The target is the HTH-type transcriptional repressor NsrR.

Target sequence: MKINAFADVSLRALMVLAAAPGGTLLTTQNIADTVGTPYNHVSKAMAKLRKLGLIDVERGRTGGSRLSHAGRIATVGQILRQLDTRTDAAECVAPGGNCPLLSECKLRSALSRAREAFYRELDGVVIADLPVSRQMEPVFEMIGLRPGL

Starting minibinder: SLRNILLNYVEDSFDALIDKLFTIFQKLFKKGEINAEEFIKIAEIYFKKLKDFLIEEFKKLGITEVSDEDINEIYEDEFDDFMEMVEDFEDENQ

Backbone model:
């Protein structure tokens, strides 16, 4: 199972924001530099994350973005579901919803249930708890953020 | 499903337009030749042209799985994203 590129950029942006010390505001350029992703892709991800209520933007020369309260408590499972709005349409061919109708659909139904169970496990993974990895510490120092503890 | 494929095609079309227009805005803004408000007015013309083009092409092809309203909703969402991108760039680069 592979996360699409937009979901990947969005998750990485949230992780960078979560790892920033003490509610530090980050610009779109700071985030793009940190995640190594084209600026335009990060800019679009930030617009979407703001629409989802997951980040707060402060305007002005010293402004930038930080996680909202909802972003602080958001889970990986929550984000993956929110960014993939068409997942449920593939579970059942019948108009009535979650009914496995055909024997050739049994494998597809089992795989869909496994994918949802995987997302449920990720419902226990708060994004703000993830960025404390040794891999991210040198990157934060390079862009002028204080190291995590 | 054919509907999801077609909706993704519409979204990808607007994403390509956003990428082109946003790149142009960045260059013009850094030269001091335009601000966000001015560029958004120009860009809206192109977003509406792409919307109308997609509606007409789907009609010519007899596509019924995606309605005009579906295309319009995607247009509105993508244009809102574009406006935020342009405004945020302006704020961050003054």
């Amino acid at each position: 199972m592979k996360i699409n590129a937009f979901a990947d950029v969005s998750l990485r942006a949230l992780m960078v924001l979560a790892a920033a010390p003490g509610g530090t505001l980050l610009t779109t350029q700071n985030i793009a530099d940190t995640v190594g992703t084209p600026y335009n892709h990060v800019s679009k991800a930030m617009a979407k994350l703001r629409k989802l209520g997951l980040i707060d933007v402060e305007r002005g020369r010293t402004g930038g973005s930080r996680l909202s309260h909802a972003g602080r408590i958001a889970t990986v499972g929550q984000i993956l579901r929110q960014l993939d709005t068409r997942t449920d349409a593939a579970e059942c061919v019948a108009p009535g919803g979650n009914c496995p109708l055909l024997s050739e659909c049994k494998l597809r139904s089992a795989l869909s249930r496994a994918r949802e169970a995987f997302y449920r496990e990720l419902d226990g993974v708060v994004i703000a708890d993830l960025p404390v990895s040794r891999q991210m510490e040198p990157v934060f120092e390079m862009i002028g953020l204080r190291p995590g503890l | 499903s054919l509907r999801n494929i077609l909706l993704n095609y519409v979204e990808d079309s607007f994403d390509a337009l956003i990428d082109k227009l946003f790149t142009i805005f960045q260059k013009l803004f850094k030269k001091g030749e335009i601000n966000a408000e001015e560029f958004i007015k120009i860009a809206e013309i192109y977003f509406k042209k792409l919307k109308d083009f997609l509606i007409e092409e789907f009609k010519k092809l007899g596509i019924t799985e995606v309605s005009d309203e579906d295309i319009n909703e995607i247009y509105e969402d993508e244009f809102d994203d574009f406006m935020e991108m342009v405004e945020d760039f302006e704020d961050e680069n003054q």

Every structure and every effect on binding described here comes from computation, not from an experiment.

## Mutant 1

Q: With the starting design as the parent, what does L7Q+D80E+F89S+Q94V do?

A: Computed binding goes down sharply, and the mutant cannot be placed reliably on the target. In the parent, L7 rests against target R86 and F89 against target Y39, while D80 and Q94 only graze target K51 and R61. Losing hydrophobic packing may be the cost, but no swap is isolated.

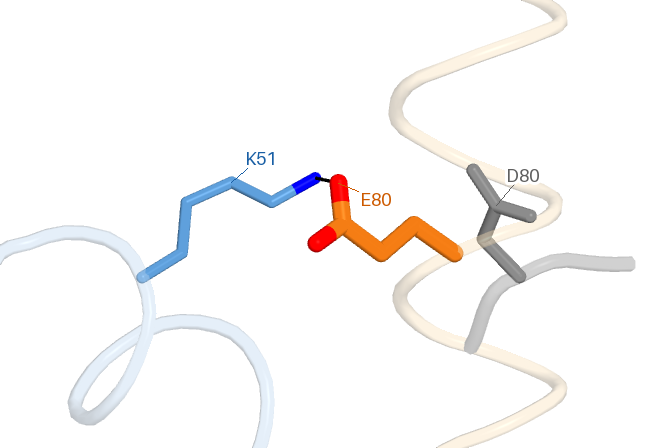
Binder swap D80E near target K51, with the old side chain gray, the new one orange and the target blue. In every panel, a dashed line is a polar contact in that particular model; some don't hold up in repeat predictions, and the text doesn't count them.

## Mutant 2

Q: How does M85Q, in binder helix 3, fare?

A: It is predicted to bind far worse. The parent's M85 lies against target S43 and K44, and the mutant has no dependable pose. Glutamine is similar in size but polar, which suggests that this spot needs a nonpolar side chain.

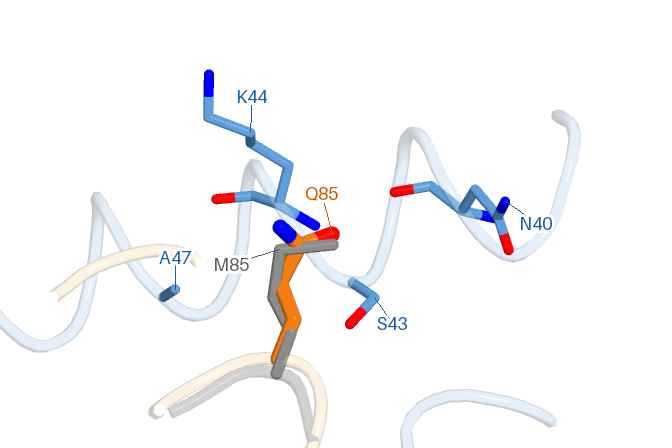
M85Q laid onto the parent's pose, with target N40, S43, K44 and A47.

## Mutant 3

Q: What comes of L7Y+E11F+F22Q+D80P?

A: The mutant underperforms in silico, and its placement is uncertain. The parent's L7 and E11 meet target R86, and its F22 covers target Y39, N40 and S43. A polar residue at 22 could weaken that packing, and proline could distort helix 3, but these effects cannot be separated.

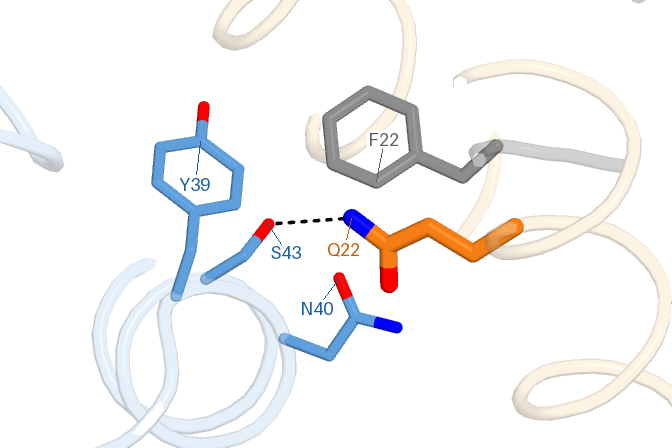
F22Q with target Y39, N40 and S43.

## Mutant 4

Q: What does the charge reversal E11K do in helix 1?

A: Computed binding is about the same, so the parent stays. Binder E11 forms a salt bridge with target R86, whereas K11 finds no lasting partner. That bridge appears dispensable.

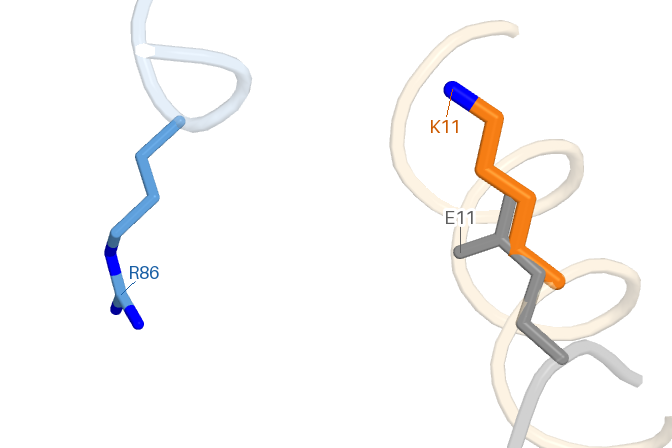
E11K with target R86.

## Mutant 5

Q: What happens with F53Y, in helix 2?

A: It is predicted to bind far better and becomes the parent. Neither ring keeps contact with the target, although binder E84 gains a salt bridge to target R59. The added hydroxyl might adjust how the helices sit together, but the contacts do not explain so large a gain.

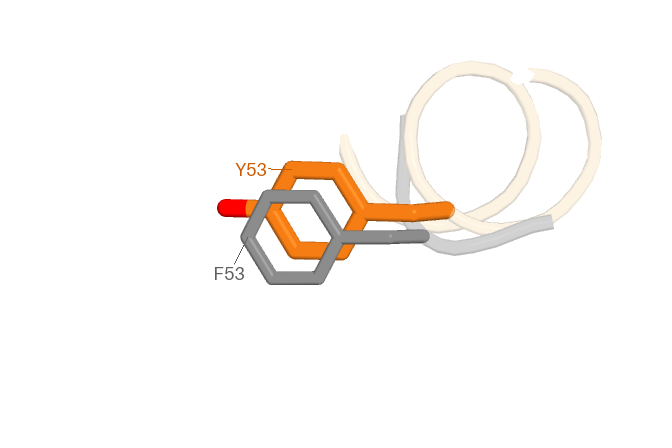
F53Y, with no target residue close enough to draw.

## Mutant 6

Q: How does D15N+Q26M+D80E+E84I compare with the new parent?

A: Computed binding goes up, and all four swaps carry forward. Binder I84 trades glutamate's salt bridges with target R50 and R59 for packing against target A47 and K51. The longer E80 packs and pairs with target K51, which D80 hardly reaches.

In helix 1, N15 holds target K44 by a hydrogen bond instead of a salt bridge, and M26 stays against target Y39 but loses the hydrogen bond to target N40. Binder D81 gains a bridge to target K44, and binder D88 switches from target R59 to R50. A closer fit around target K51 may help, though no single swap can take the credit.

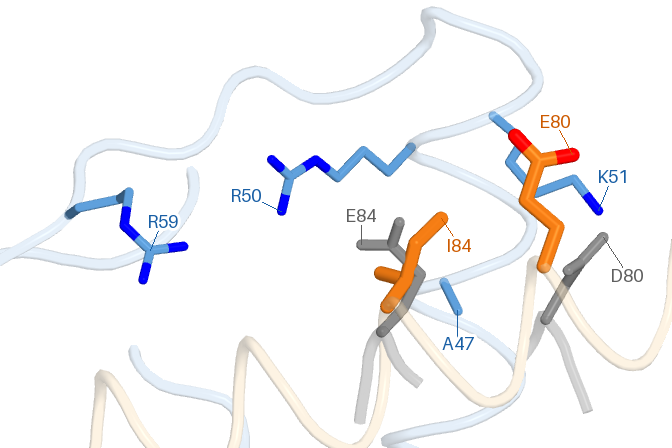
E84I+D80E with target A47, R50, K51 and R59.

## Mutant 7

Q: What is the effect of F79L, in helix 3?

A: Predicted binding hardly moves, and the swap is not kept. Neither side chain has a steady hold on the target, and the binder seems to tolerate the smaller hydrophobic group.

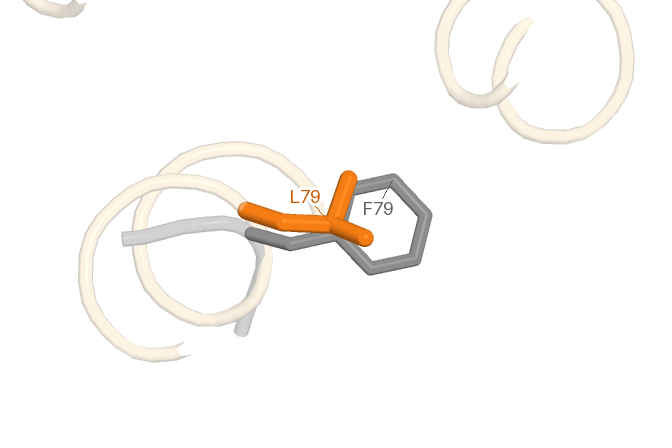
F79L, with no target residue near enough to show.

## Mutant 8

Q: How does T23N, in helix 1, perform?

A: It matches the parent in silico and is set aside. Asparagine, like threonine, hydrogen-bonds to target N40, so either small polar group seems to serve. A new hydrogen bond from binder N4 to target D88 brings no evident benefit.

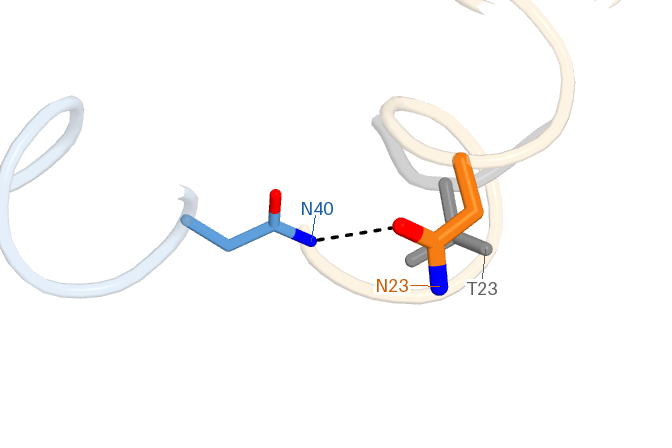
T23N with target N40.

## Mutant 9

Q: What follows from K60S, in helix 2?

A: By the model, it is about as likely to bind as the parent, which stays. Neither residue at 60 engages the target, which probably explains the indifference, although binder N4 picks up a hydrogen bond to the backbone of target T87.

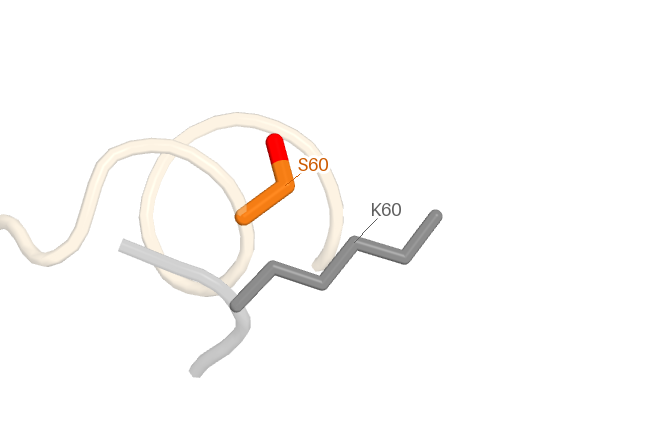
K60S, with no target residue within drawing range.

## Mutant 10

Q: Where does N4D+E80I+D81H+E92D leave the design?

A: It is expected to be a far weaker binder, with no trustworthy pose. In the parent, N4 touches target R86, E80 pairs with target K51, D81 bridges target K44, K48 and K51, and E92 hydrogen-bonds to target T28. Removing acids from the lysine cluster is a plausible cause, though shortening E92 may also matter.

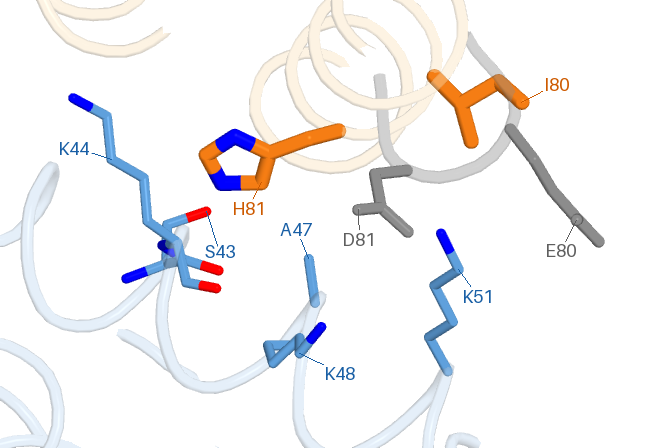
D81H+E80I with target S43, K44, A47, K48 and K51.

## Mutant 11

Q: What does the model make of F22M+F47M+D77K+E87I?

A: Computed binding falls steeply, and no reliable pose emerges. The parent's D77 forms salt bridges with target K48 and K51, so a lysine there could be repelled. The mutant also loses the F22 ring beside target Y39, while binder F47 and E87 have no steady target contacts to lose. The blame cannot be pinned on one swap.

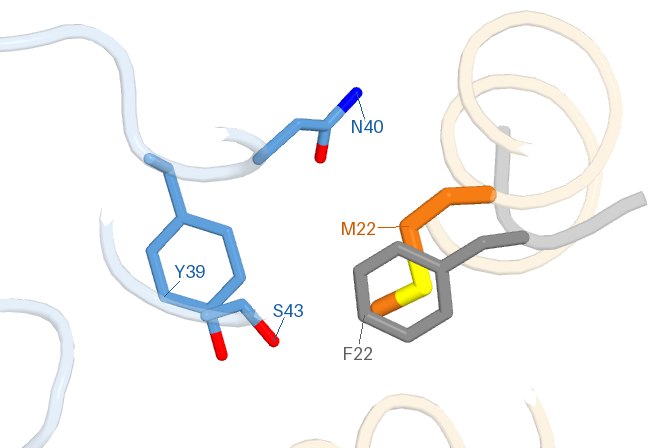
F22M with target Y39, N40 and S43.

## Mutant 12

Q: How does I84Q, in helix 3, turn out?

A: It is predicted to bind worse, so I84 stays. Q84 still touches target A47 and adds a hydrogen bond to target R50, but both it and binder D81 lose packing against target K51. Nonpolar contact along that lysine's carbon chain seems worth more than the new polar bond.

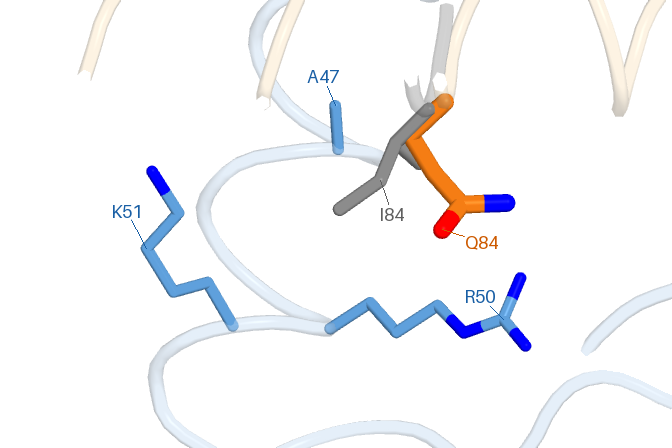
I84Q with target A47, R50 and K51.

## Mutant 13

Q: What results from F22M+T23N+I24E+D88T?

A: This mutant outperforms the parent in silico and replaces it. Binder M22 keeps contact with target N40 but not Y39 or S43, and N23 preserves the hydrogen bond to target N40. Position 24 stays off the interface. Binder T88 gives up a salt bridge with target R50 and only brushes target T28 and R50.

These changes are mostly losses and do not account for the gain. They do show that F22M is tolerable here, which points suspicion in mutant 11 toward its other swaps.

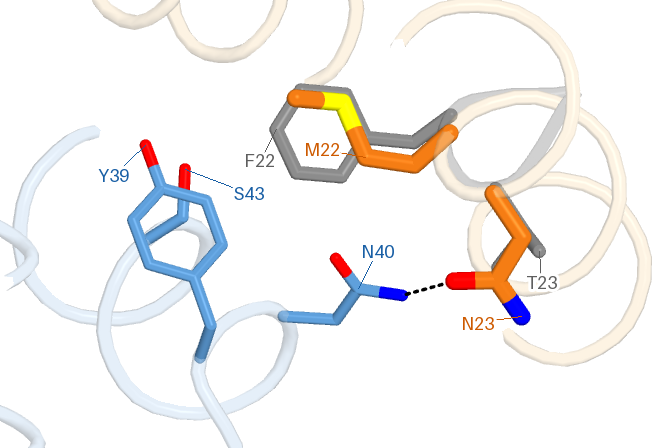
F22M+T23N with target Y39, N40 and S43.

## Mutant 14

Q: How does N8Q+N23H+I74W+E78Y measure up?

A: By the model it is less likely to bind, and it is dropped. Binder W74 settles against target R86, but Q8 lets go of that arginine, H23 loses the hydrogen bond to target N40, and Y78 loses the salt bridge to target K44. Binder D19 shifts from target N40 to K44, while binder D81 leaves that lysine. The disrupted polar network probably outweighs the tryptophan's packing.

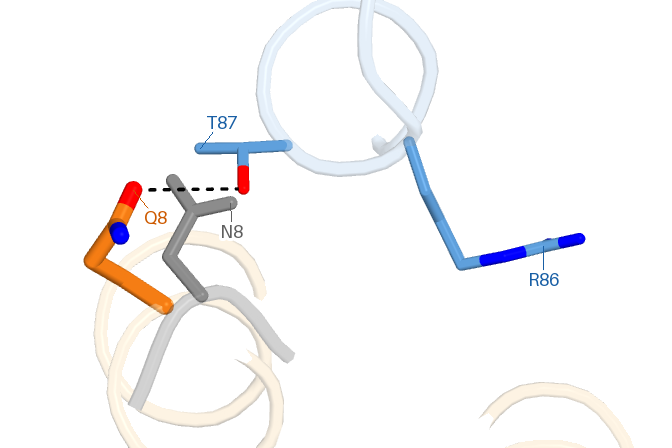
N8Q with target R86 and T87.

## Mutant 15

Q: What about S1I+L7E+M26V+D91V?

A: A weaker binder is expected, so the parent stands. Binder E7 loses leucine's contact with target R86, as do binder N4 its packing and E11 its salt bridge there. The shorter V26 no longer reaches target Y39. Binder I1 still hydrogen-bonds to target E91, now through its backbone, and V91 still touches target R59. Lost packing at 7 and 26 is a reasonable but unproven explanation.

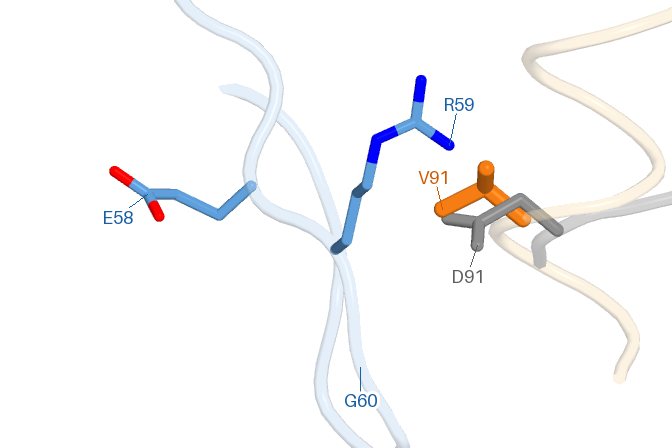
D91V with target E58, R59 and G60.

## Mutant 16

Q: What does M22L do in helix 1?

A: Computed binding is essentially unchanged, and M22 stays. Leucine also rests against target N40, although binder I18 loses contact with target K44. Either nonpolar side chain appears to fit.

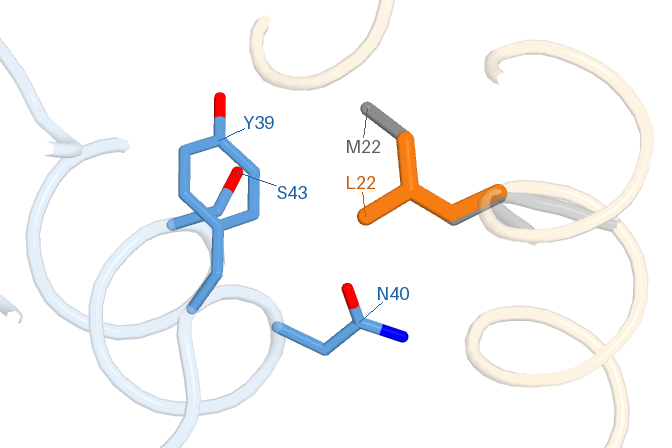
M22L, with the old binder laid onto the new pose, beside target Y39, N40 and S43.

## The resulting design

The best design is mutant 13, which carries D15N+F22M+T23N+I24E+Q26M+F53Y+D80E+E84I+D88T. It is predicted to bind far better than the start, with a confidently modelled interface.

Final sequence: SLRNILLNYVEDSFNALIDKLMNEFMKLFKKGEINAEEFIKIAEIYFKKLKDYLIEEFKKLGITEVSDEDINEIYEDEFEDFMIMVETFEDENQ

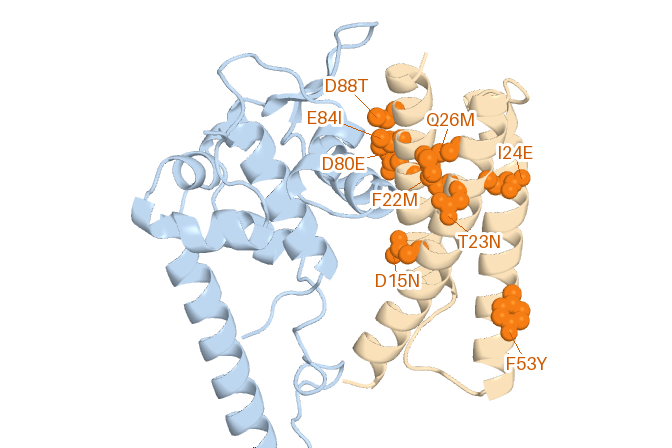
The final complex, with the target pale blue, the binder pale orange and side chains that differ from the start as orange spheres.

## What this target wants

The predictions favor an acidic face on binder helix 3, with D77, E78, E80 and D81 meeting the target's K44, K48 and K51 cluster. Beside it they favor nonpolar I84 and M85, each supported by a single swap. Farther along, binder F89 lies against target Y39, and binder E92 hydrogen-bonds to target T28.

On helix 1, the favored design offers target N40 polar partners at 19 and 23 and a nonpolar one at 22, while binder M26 reaches target Y39 and binder L7 meets target R86. Away from the interface, tyrosine at binder position 53 is strongly preferred to phenylalanine.

The predictions argue against glutamine at binder positions 84 and 85. With less certainty, since those swaps come in groups, they also argue against removing the acids that face the lysines or stripping away the packing on target Y39 and R86.